# Changing a nanobody against a ubiquitin-like domain-containing protein

The target is a ubiquitin-like domain-containing protein from Strongyloidea, possibly just one domain of it.

Target sequence: MVHELFFEIVREKQHVFCDAKDTAPVLELKRIVEGVLKIPVTDQVLVRLLDDSTTNFQPLDDKKTLAESGFTVNNAKAQTPAMVALMLRGESTPIIDELSTPPPVPDAMRNEAHSQE

Starting nanobody, numbered sequentially along the chain: QVQLVESGGGSVQAGGSLRLSCAASGSTSSIKIMGWFRQAPGKEREGVAALLVAANKPYYADSVKGRFTVSLDNAKNTVYLQMNSLKPEDTALYYCAADSRFSGLYNDPKYYDYWGQGTQVTVSA

Structure prediction before any mutation:
């Protein structure tokens, strides 16, 4: 059975959303990134983020399927997309201005209501 | 298939607040990302905030972080933009938009399939 997997691919302030079949190669994500960001596939390095830091990541192999790379319907859902970072050739760690997490009800909403005074 | 109607715009002095609403109707279950955009006269439309609907996860332009908050009322199919500490630079026509494909950049208007008509926000010094 073929499953749709959902990804958020991040670099600096950019967040690319996409879906792909679990039978598709990792290379398909690079082609989507090329279409959206205009960065040639040959300049791209994709890594899976293993937590909400930029120091715990696993490189992805272009030739493996997304399923073979460990993405599943349970960890790559629309409501919790799998987090992938885009690096450029020659970089050693991901550069991400803000990793996405589900927010609590922000204190900023409450504080902003007070600040309008 | 999706219709979007913005409301809540108006005039306010700098430092004030406004709350914009974007009511969605039609095939609303297909919506993956809701975005807020703005366009000042003579400028290009720019992304302000977005919400990944299923995750209730927001994204903000740097110029509005800490001042604007996007939220969702699923029961009413309505997305809100709470705008606090408004500045004259925030003056623009504000649009809501919807992306049904889960694809592209949250702050690039070309990836959004559906658009509202816009609601004007004017912030006086």
């Amino acid at each position: 059975m073929v499953h749709e997997l959902f990804f958020e691919i991040v670099r600096e302030k950019q967040h690319v959303f996409c879906d792909a079949k679990d039978t598709a190669p990792v290379l398909e994500l690079k082609r989507i990134v090329e279409g959206v960001l205009k960065i040639p596939v040959t300049d791209q390095v994709l890594v899976r983020l293993l937590d909400d830091s930029t120091t715990n990541f696993q490189p992805l192999d272009d030739k493996k399927t997304l399923a073979e790379s460990g993405f599943t319907v349970n960890n790559a859902k629309a409501q919790t997309p799998a987090m992938v970072a885009l690096m450029l050739r020659g970089e050693s760690t991901p550069i991400i201005d803000e990793l996405s997490t589900p927010p609590p009800v922000p204190d900023a909403m409450r504080n902003e209501a007070h600040s309008q005074e | 298939q999706v219709q979007l109607v913005e409301s809540g715009g108006g005039s306010v002095q700098a430092g004030g607040s406004l709350r914009l609403s974007c009511a969605a109707s039609g095939s609303t279950s297909s919506i993956k990302i809701m975005g807020w955009f703005r366009q000042a006269p003579g400028k290009e439309r720019e992304g302000v905030a977005a919400l990944l609907v299923a995750a209730n996860k927001p994204y903000y332009a740097d110029s509005v972080k800490g001042r604007f908050t996007v939220s969702l009322d699923n029961a009413k199919n309505t997305v809100y933009l709470q705008m606090n500490s408004l500045k004259p630079e925030d003056t623009a026509l504000y649009y809501c938009a919807a992306d049904s494909r889960f694809s592209g950049l949250y702050n690039d208007p070309k990836y959004y399939d559906y658009w509202g008509q816009g609601t004007q926000v004017t912030v006086s010094a």

Every outcome here is computed from the interface of a predicted structure, and nothing is measured.

1. The first mutant changes I to L at position 33, in CDR1, and S to I at position 103, in CDR3. It ranks lower than its parent, the starting design, which we keep. Leucine 33 rests against target F17 just as isoleucine does. Serine 103 only grazes F17, and its replacement also reaches target C18 and I32 without settling against either. The pose shifts, and binder A55 leaves target Q79. We cannot tell which change is responsible.

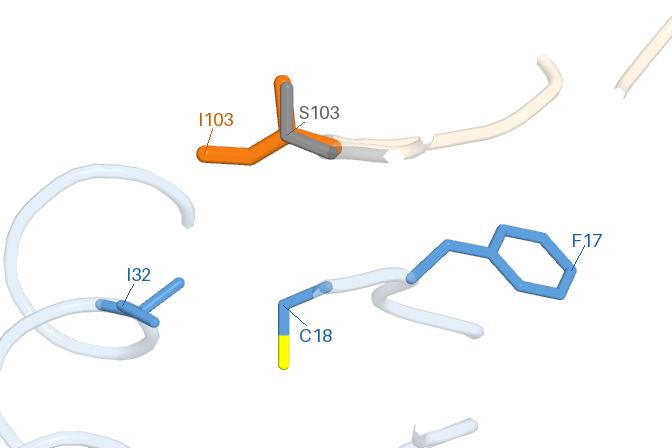
S to I at position 103 near target F17, C18 and I32, with the old side chain gray, the new one orange and target residues blue. Here and below, any dashes link polar atoms that lie close in one sampled model; the discussion ignores those that don't recur across predictions.

2. Next come I to L at position 33 again and, in CDR3, D to S at position 99 and L to Q at position 105. The modelled interaction gets stronger, and this mutant becomes the parent. Position 33 stays on target F17, while neither residue at 99 makes a lasting contact. Glutamine 105 keeps the leucine's contacts with target V36 and L37 but gives up V16, and the pose shifts. These contacts do not explain the gain, and all three changes go forward together.

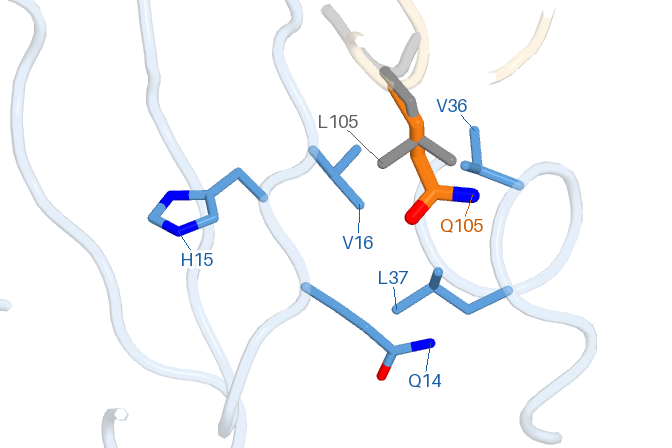
L to Q at position 105, with target V16, V36 and L37.

3. In CDR2, we have P to K at position 58 and Y to W at position 59. This mutant ranks far lower. In the parent, Y59 hydrogen-bonds to target E8 and lies against E8, H15 and F17. Tryptophan loses all of that and merely brushes target K13, while lysine 58 loses the proline's contact with target P102. Tyrosine's ring and hydroxyl probably suit this partly polar patch, though removing a rigid proline next door may also matter.

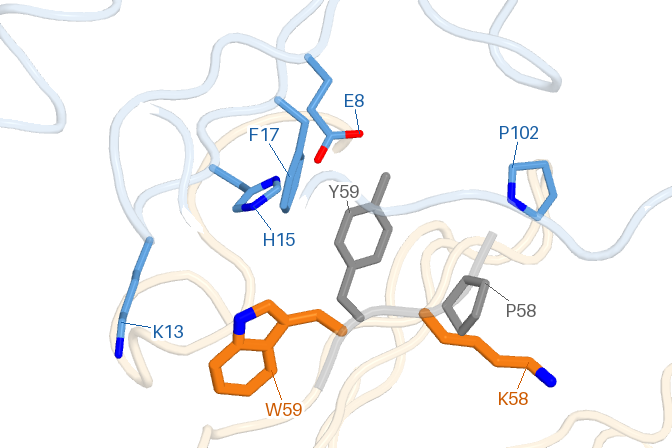
Y to W at position 59 and P to K at position 58, with target E8, K13, H15, F17 and P102.

4. This mutant combines P to N at position 58 with two CDR3 changes, F to L at position 102 and Y to L at position 106. The modelled interaction gets much weaker. The parent's F102 sits among target F6, F17, C18 and P81 and makes a backbone hydrogen bond to C18, whereas leucine keeps only F17. New hydrogen bonds do appear, from binder N58 to target H114 and between the backbones of binder L106 and target H15. One reading is that they cannot make up for a well-surrounded aromatic ring.

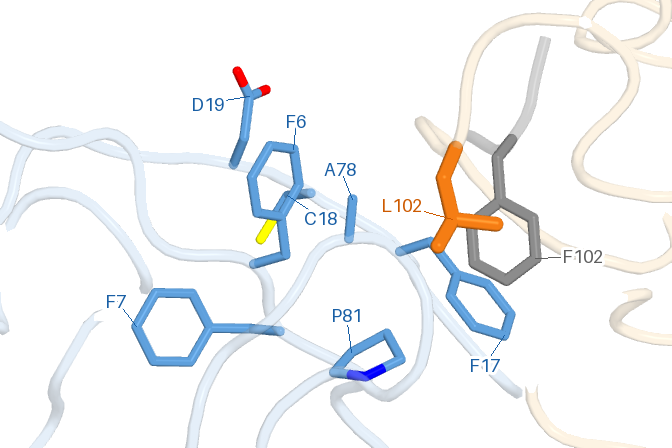
F to L at position 102, among target F6, F17, C18 and P81.

5. Now each CDR takes a change: L to T at position 33, A to F at position 55 and Y to N at position 111. The result ranks far below the parent. The original residues meet target F17, Q79 and, lightly, V36, respectively. The mutant cannot be placed reliably on the target, so we have no new contacts to read. Crowding near the target's Q79 loop and lost hydrophobic surface are both possible causes.

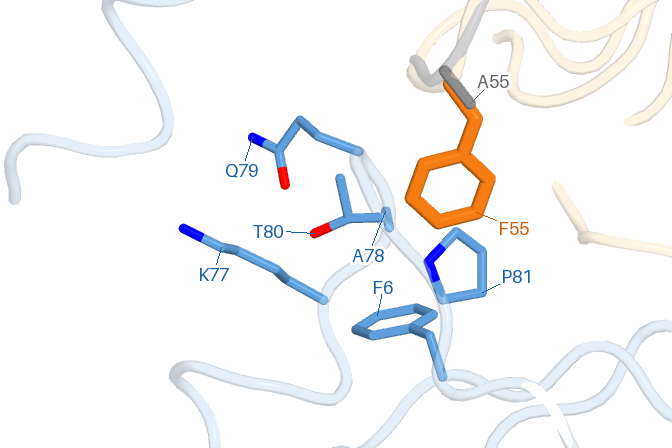
A to F at position 55, laid onto the parent's pose near target A78, Q79 and P81.

6. A single change in CDR2, L to F at position 52, makes the modelled interaction much weaker. The parent's leucine lies against target F17, and with phenylalanine the prediction finds no dependable arrangement. Since both side chains are hydrophobic, the likely trouble is shape: a larger, rigid ring may not fit where leucine does.

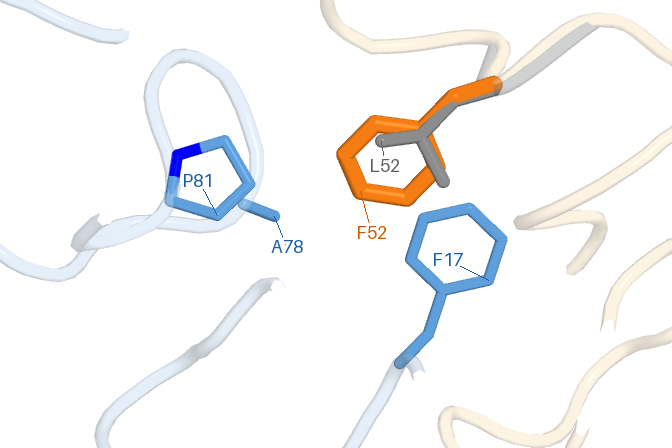
L to F at position 52, overlaid on the parent's pose with target F17, A78 and P81.

7. With L to I at position 52 and S to P at position 103, the mutant ranks far lower. Isoleucine still meets target F17, and proline trades the serine's faint contacts with target F17 and C18 for packing against the helix residues I32 and V36. Elsewhere, binder A54 loses target Q79, D62 no longer packs against target K13, and binder F102 loses target P81. Isoleucine's branching or proline's constrained backbone may disturb the wider fit. Reaching the helix is evidently not enough.

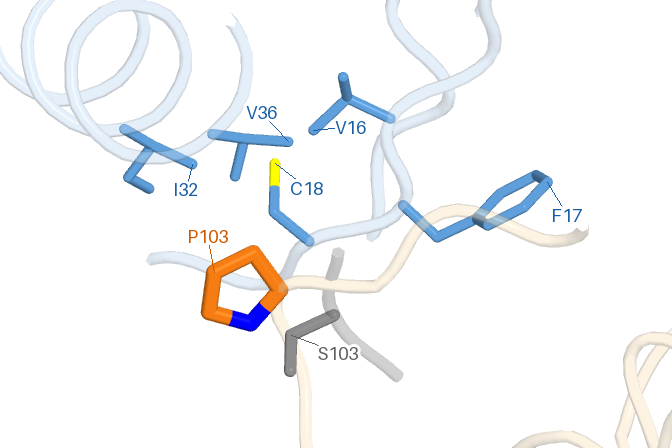
S to P at position 103, with target F17, C18, I32 and V36.

8. Here the changes are L to Y at position 52, A to I at position 54, also in CDR2, and F to L at position 102. The modelled interaction weakens sharply, and no trustworthy pose emerges. In the parent, L52 touches target F17 and the small A54 sits against the target loop at A78 and Q79. Both grow while position 102 loses its ring. The result fits the earlier mutants at 52 and 102, but isolates no cause.

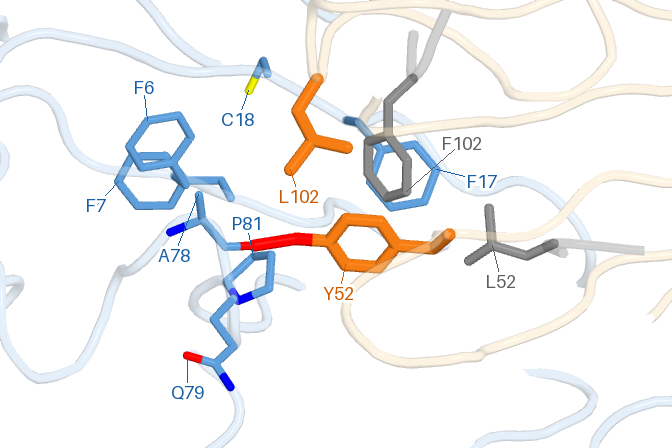
F to L at position 102 and L to Y at position 52, with target F6, F17, A78 and P81.

9. Three charges arrive together: A to D at position 55, Y to E at position 59 and S to R at position 103. This mutant ranks far lower, and its placement is uncertain. In the parent's arrangement, glutamate 59 would replace a hydrogen-bond donor to target E8 with a like charge, and arginine 103 would face a largely hydrophobic surface. Either could be costly, as could an aspartate where alanine meets target Q79.

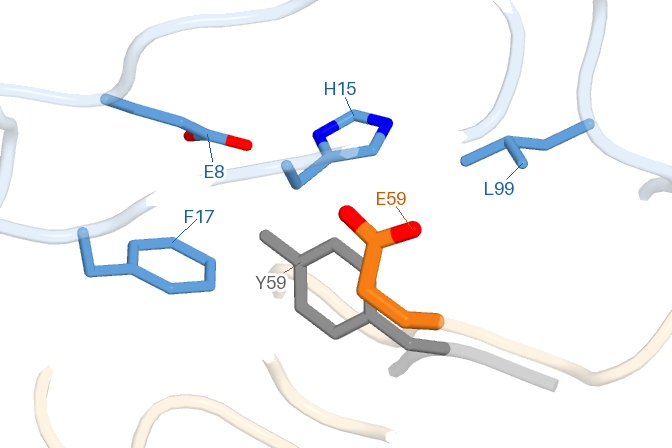
Y to E at position 59, with target E8, H15 and F17.

10. Changing only S to N at position 103 leaves the modelled interaction much weaker. Serine just skims target F17 and C18, yet with asparagine the complex no longer takes a reliable pose. A position with little contact can therefore still be sensitive. Perhaps the larger polar amide finds no hydrogen-bond partner in these hydrophobic surroundings.

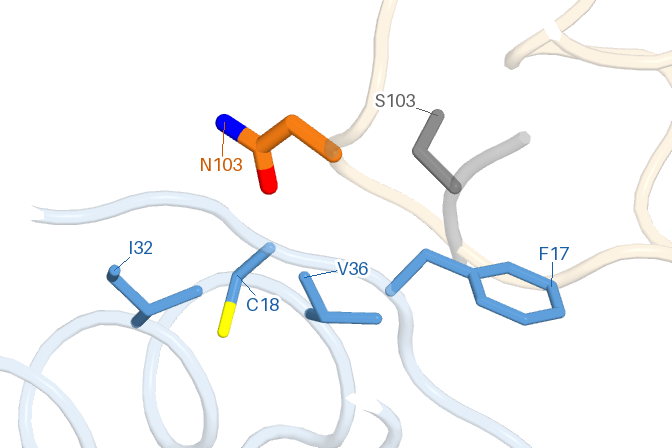
S to N at position 103, near target F17, C18, I32 and V36.

11. This mutant carries L to I at position 52, F to I at position 102 and, also in CDR3, G to V at position 104. It ranks far lower, with no credible pose to inspect. All three parent residues touch target F17, with G104 doing so through a backbone hydrogen bond. Glycine lets two backbones come close, and valine may obstruct that, although the lost ring at 102 and the new branching at 52 are also candidates.

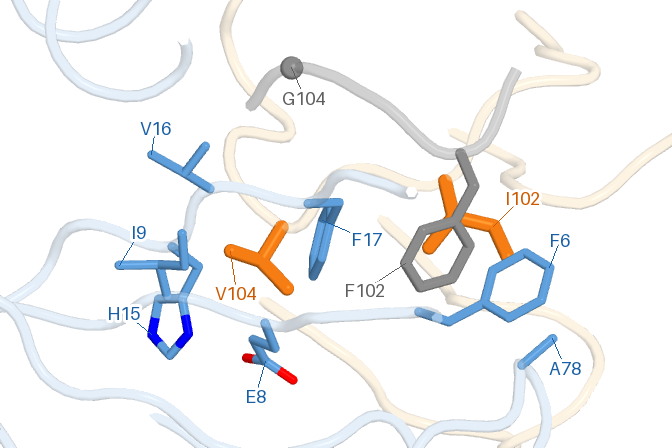
F to I at position 102 and G to V at position 104, laid onto the parent's pose with target F6, H15, V16 and F17.

12. Pairing Y to L at position 59 with G to S at position 104 gives a much weaker modelled interaction. The nanobody adopts a different pose, in which leucine 59 has no stable contact to replace the tyrosine's hold on target E8, H15 and F17. Serine 104 touches F17 but lacks the glycine's backbone hydrogen bond. The lost bonds plausibly help set the binder's orientation, though we cannot separate their effects.

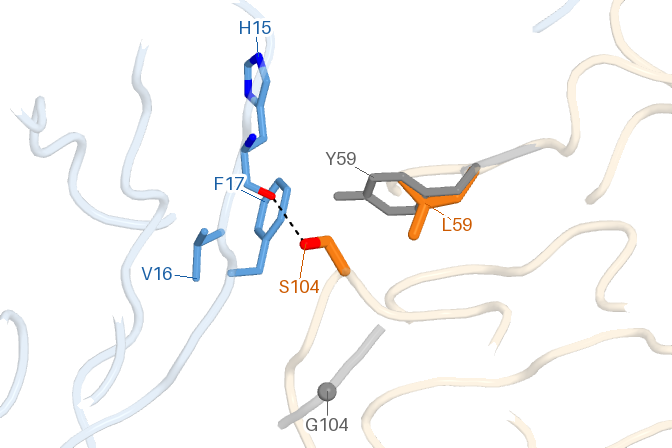
G to S at position 104 and Y to L at position 59, with the parent laid onto the new pose near target H15, V16 and F17.

13. Now we take F to Y at position 102 and S to I at position 103. The mutant ranks higher and becomes the parent. Tyrosine keeps an aromatic ring against target F6, F17 and C18, exchanges P81 for D19, and moves the backbone hydrogen bond from C18 to D19. Isoleucine settles against target I32 as the pose shifts. That same isoleucine appears in the lower-ranking first mutant, so either its value depends on its neighbours or the tyrosine supplies the gain.

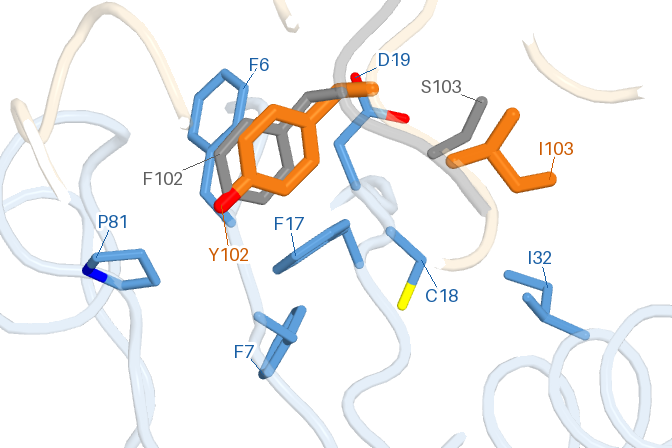
F to Y at position 102 and S to I at position 103, with target F6, F17, C18, D19 and I32.

14. On this parent comes one change, I to F at position 103. The modelled interaction gets stronger, and we carry the phenylalanine forward. Isoleucine meets only target I32, whereas the ring spans I32 and V36, probably covering the hydrophobic face of the helix more fully. Binder Y102 adjusts too, leaving target D19 to lie against F7 and hydrogen-bond to its backbone. The gain belongs to this one change, though part of it may come through the neighbour.

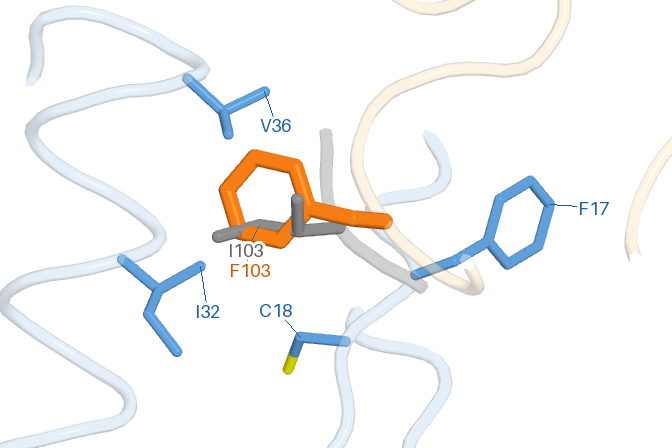
I to F at position 103, with target F17, C18, I32 and V36.

15. The next mutant has Y to L at position 59, F to L at position 103 and Y to F at position 111. It ranks lower than the parent. Leucine 59 keeps target H15 and F17 but loses E8 and its hydrogen bond. Leucine 103 makes only glancing contacts, including those with target I32 and V36. Position 111 stays on V36 without its hydroxyl, so the two leucines are the likelier causes.

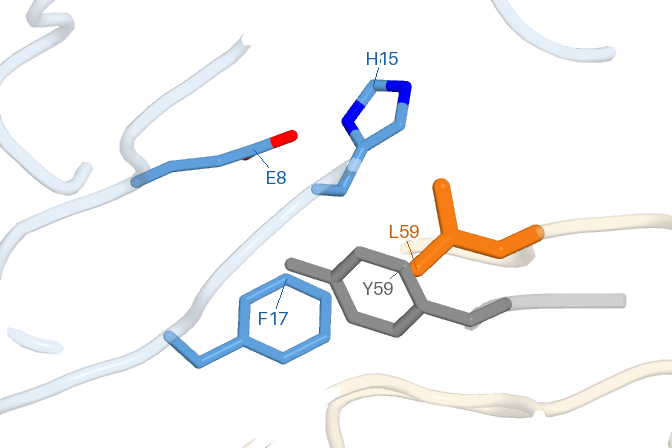
Y to L at position 59, with target E8, H15 and F17.

16. With F to W at position 103 alone, the modelled interaction gets much weaker. Tryptophan keeps target I32 and picks up C18, but it loses V36 and the pose shifts. The double ring seems too large, or the wrong shape, to lie along the helix as phenylalanine does. The parent stays.

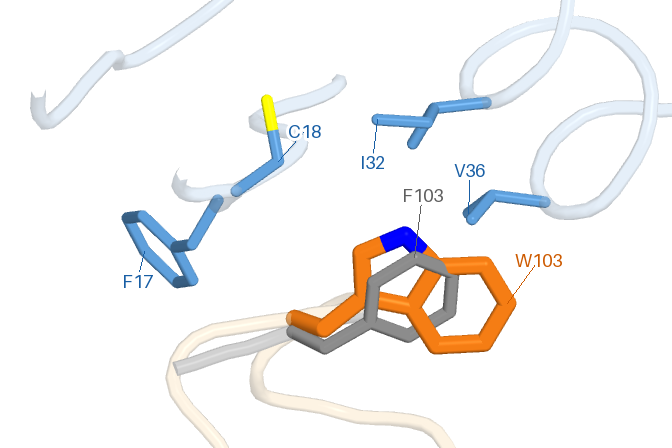
F to W at position 103, near target F17, C18, I32 and V36.

The best design overall is mutant 14, which ranks far higher than the start and has a confidently predicted interface. It carries I to L at position 33, D to S at position 99, F to Y at position 102, S to F at position 103 and L to Q at position 105.

Final sequence: QVQLVESGGGSVQAGGSLRLSCAASGSTSSIKLMGWFRQAPGKEREGVAALLVAANKPYYADSVKGRFTVSLDNAKNTVYLQMNSLKPEDTALYYCAASSRYFGQYNDPKYYDYWGQGTQVTVSA

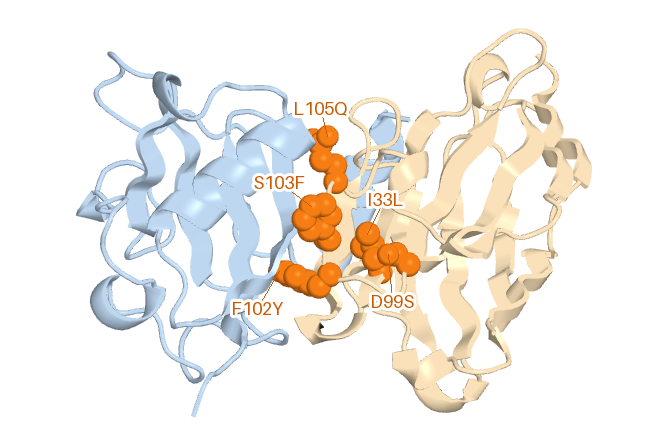
The whole final complex, with the target pale blue, the binder pale orange and side chains that differ from the start as orange spheres.

So what does this target want? The predictions favor a binder that covers the strand surface around target F17 and reaches the helix at I32 and V36. In CDR3, that means an aromatic ring at 102, phenylalanine at 103 and probably glycine at 104 for its backbone bond to F17, with binder Q105 and Y111 also against V36. In CDR2, they favor leucine at 52, small residues at 54 and 55, and tyrosine at 59 to bond with target E8, although only position 52 is tested alone. Salt bridges from binder K57, D62 and K65 to target E8, K13 and E98, respectively, complete the interface but are never varied.

The clearest things to avoid are phenylalanine at 52 and asparagine or tryptophan at 103. Combined changes also argue against aliphatic residues at 102 and against replacing Y59 or G104. In these models, a hydrophobic side chain helps when its shape matches the site, and extra bulk can cost a great deal.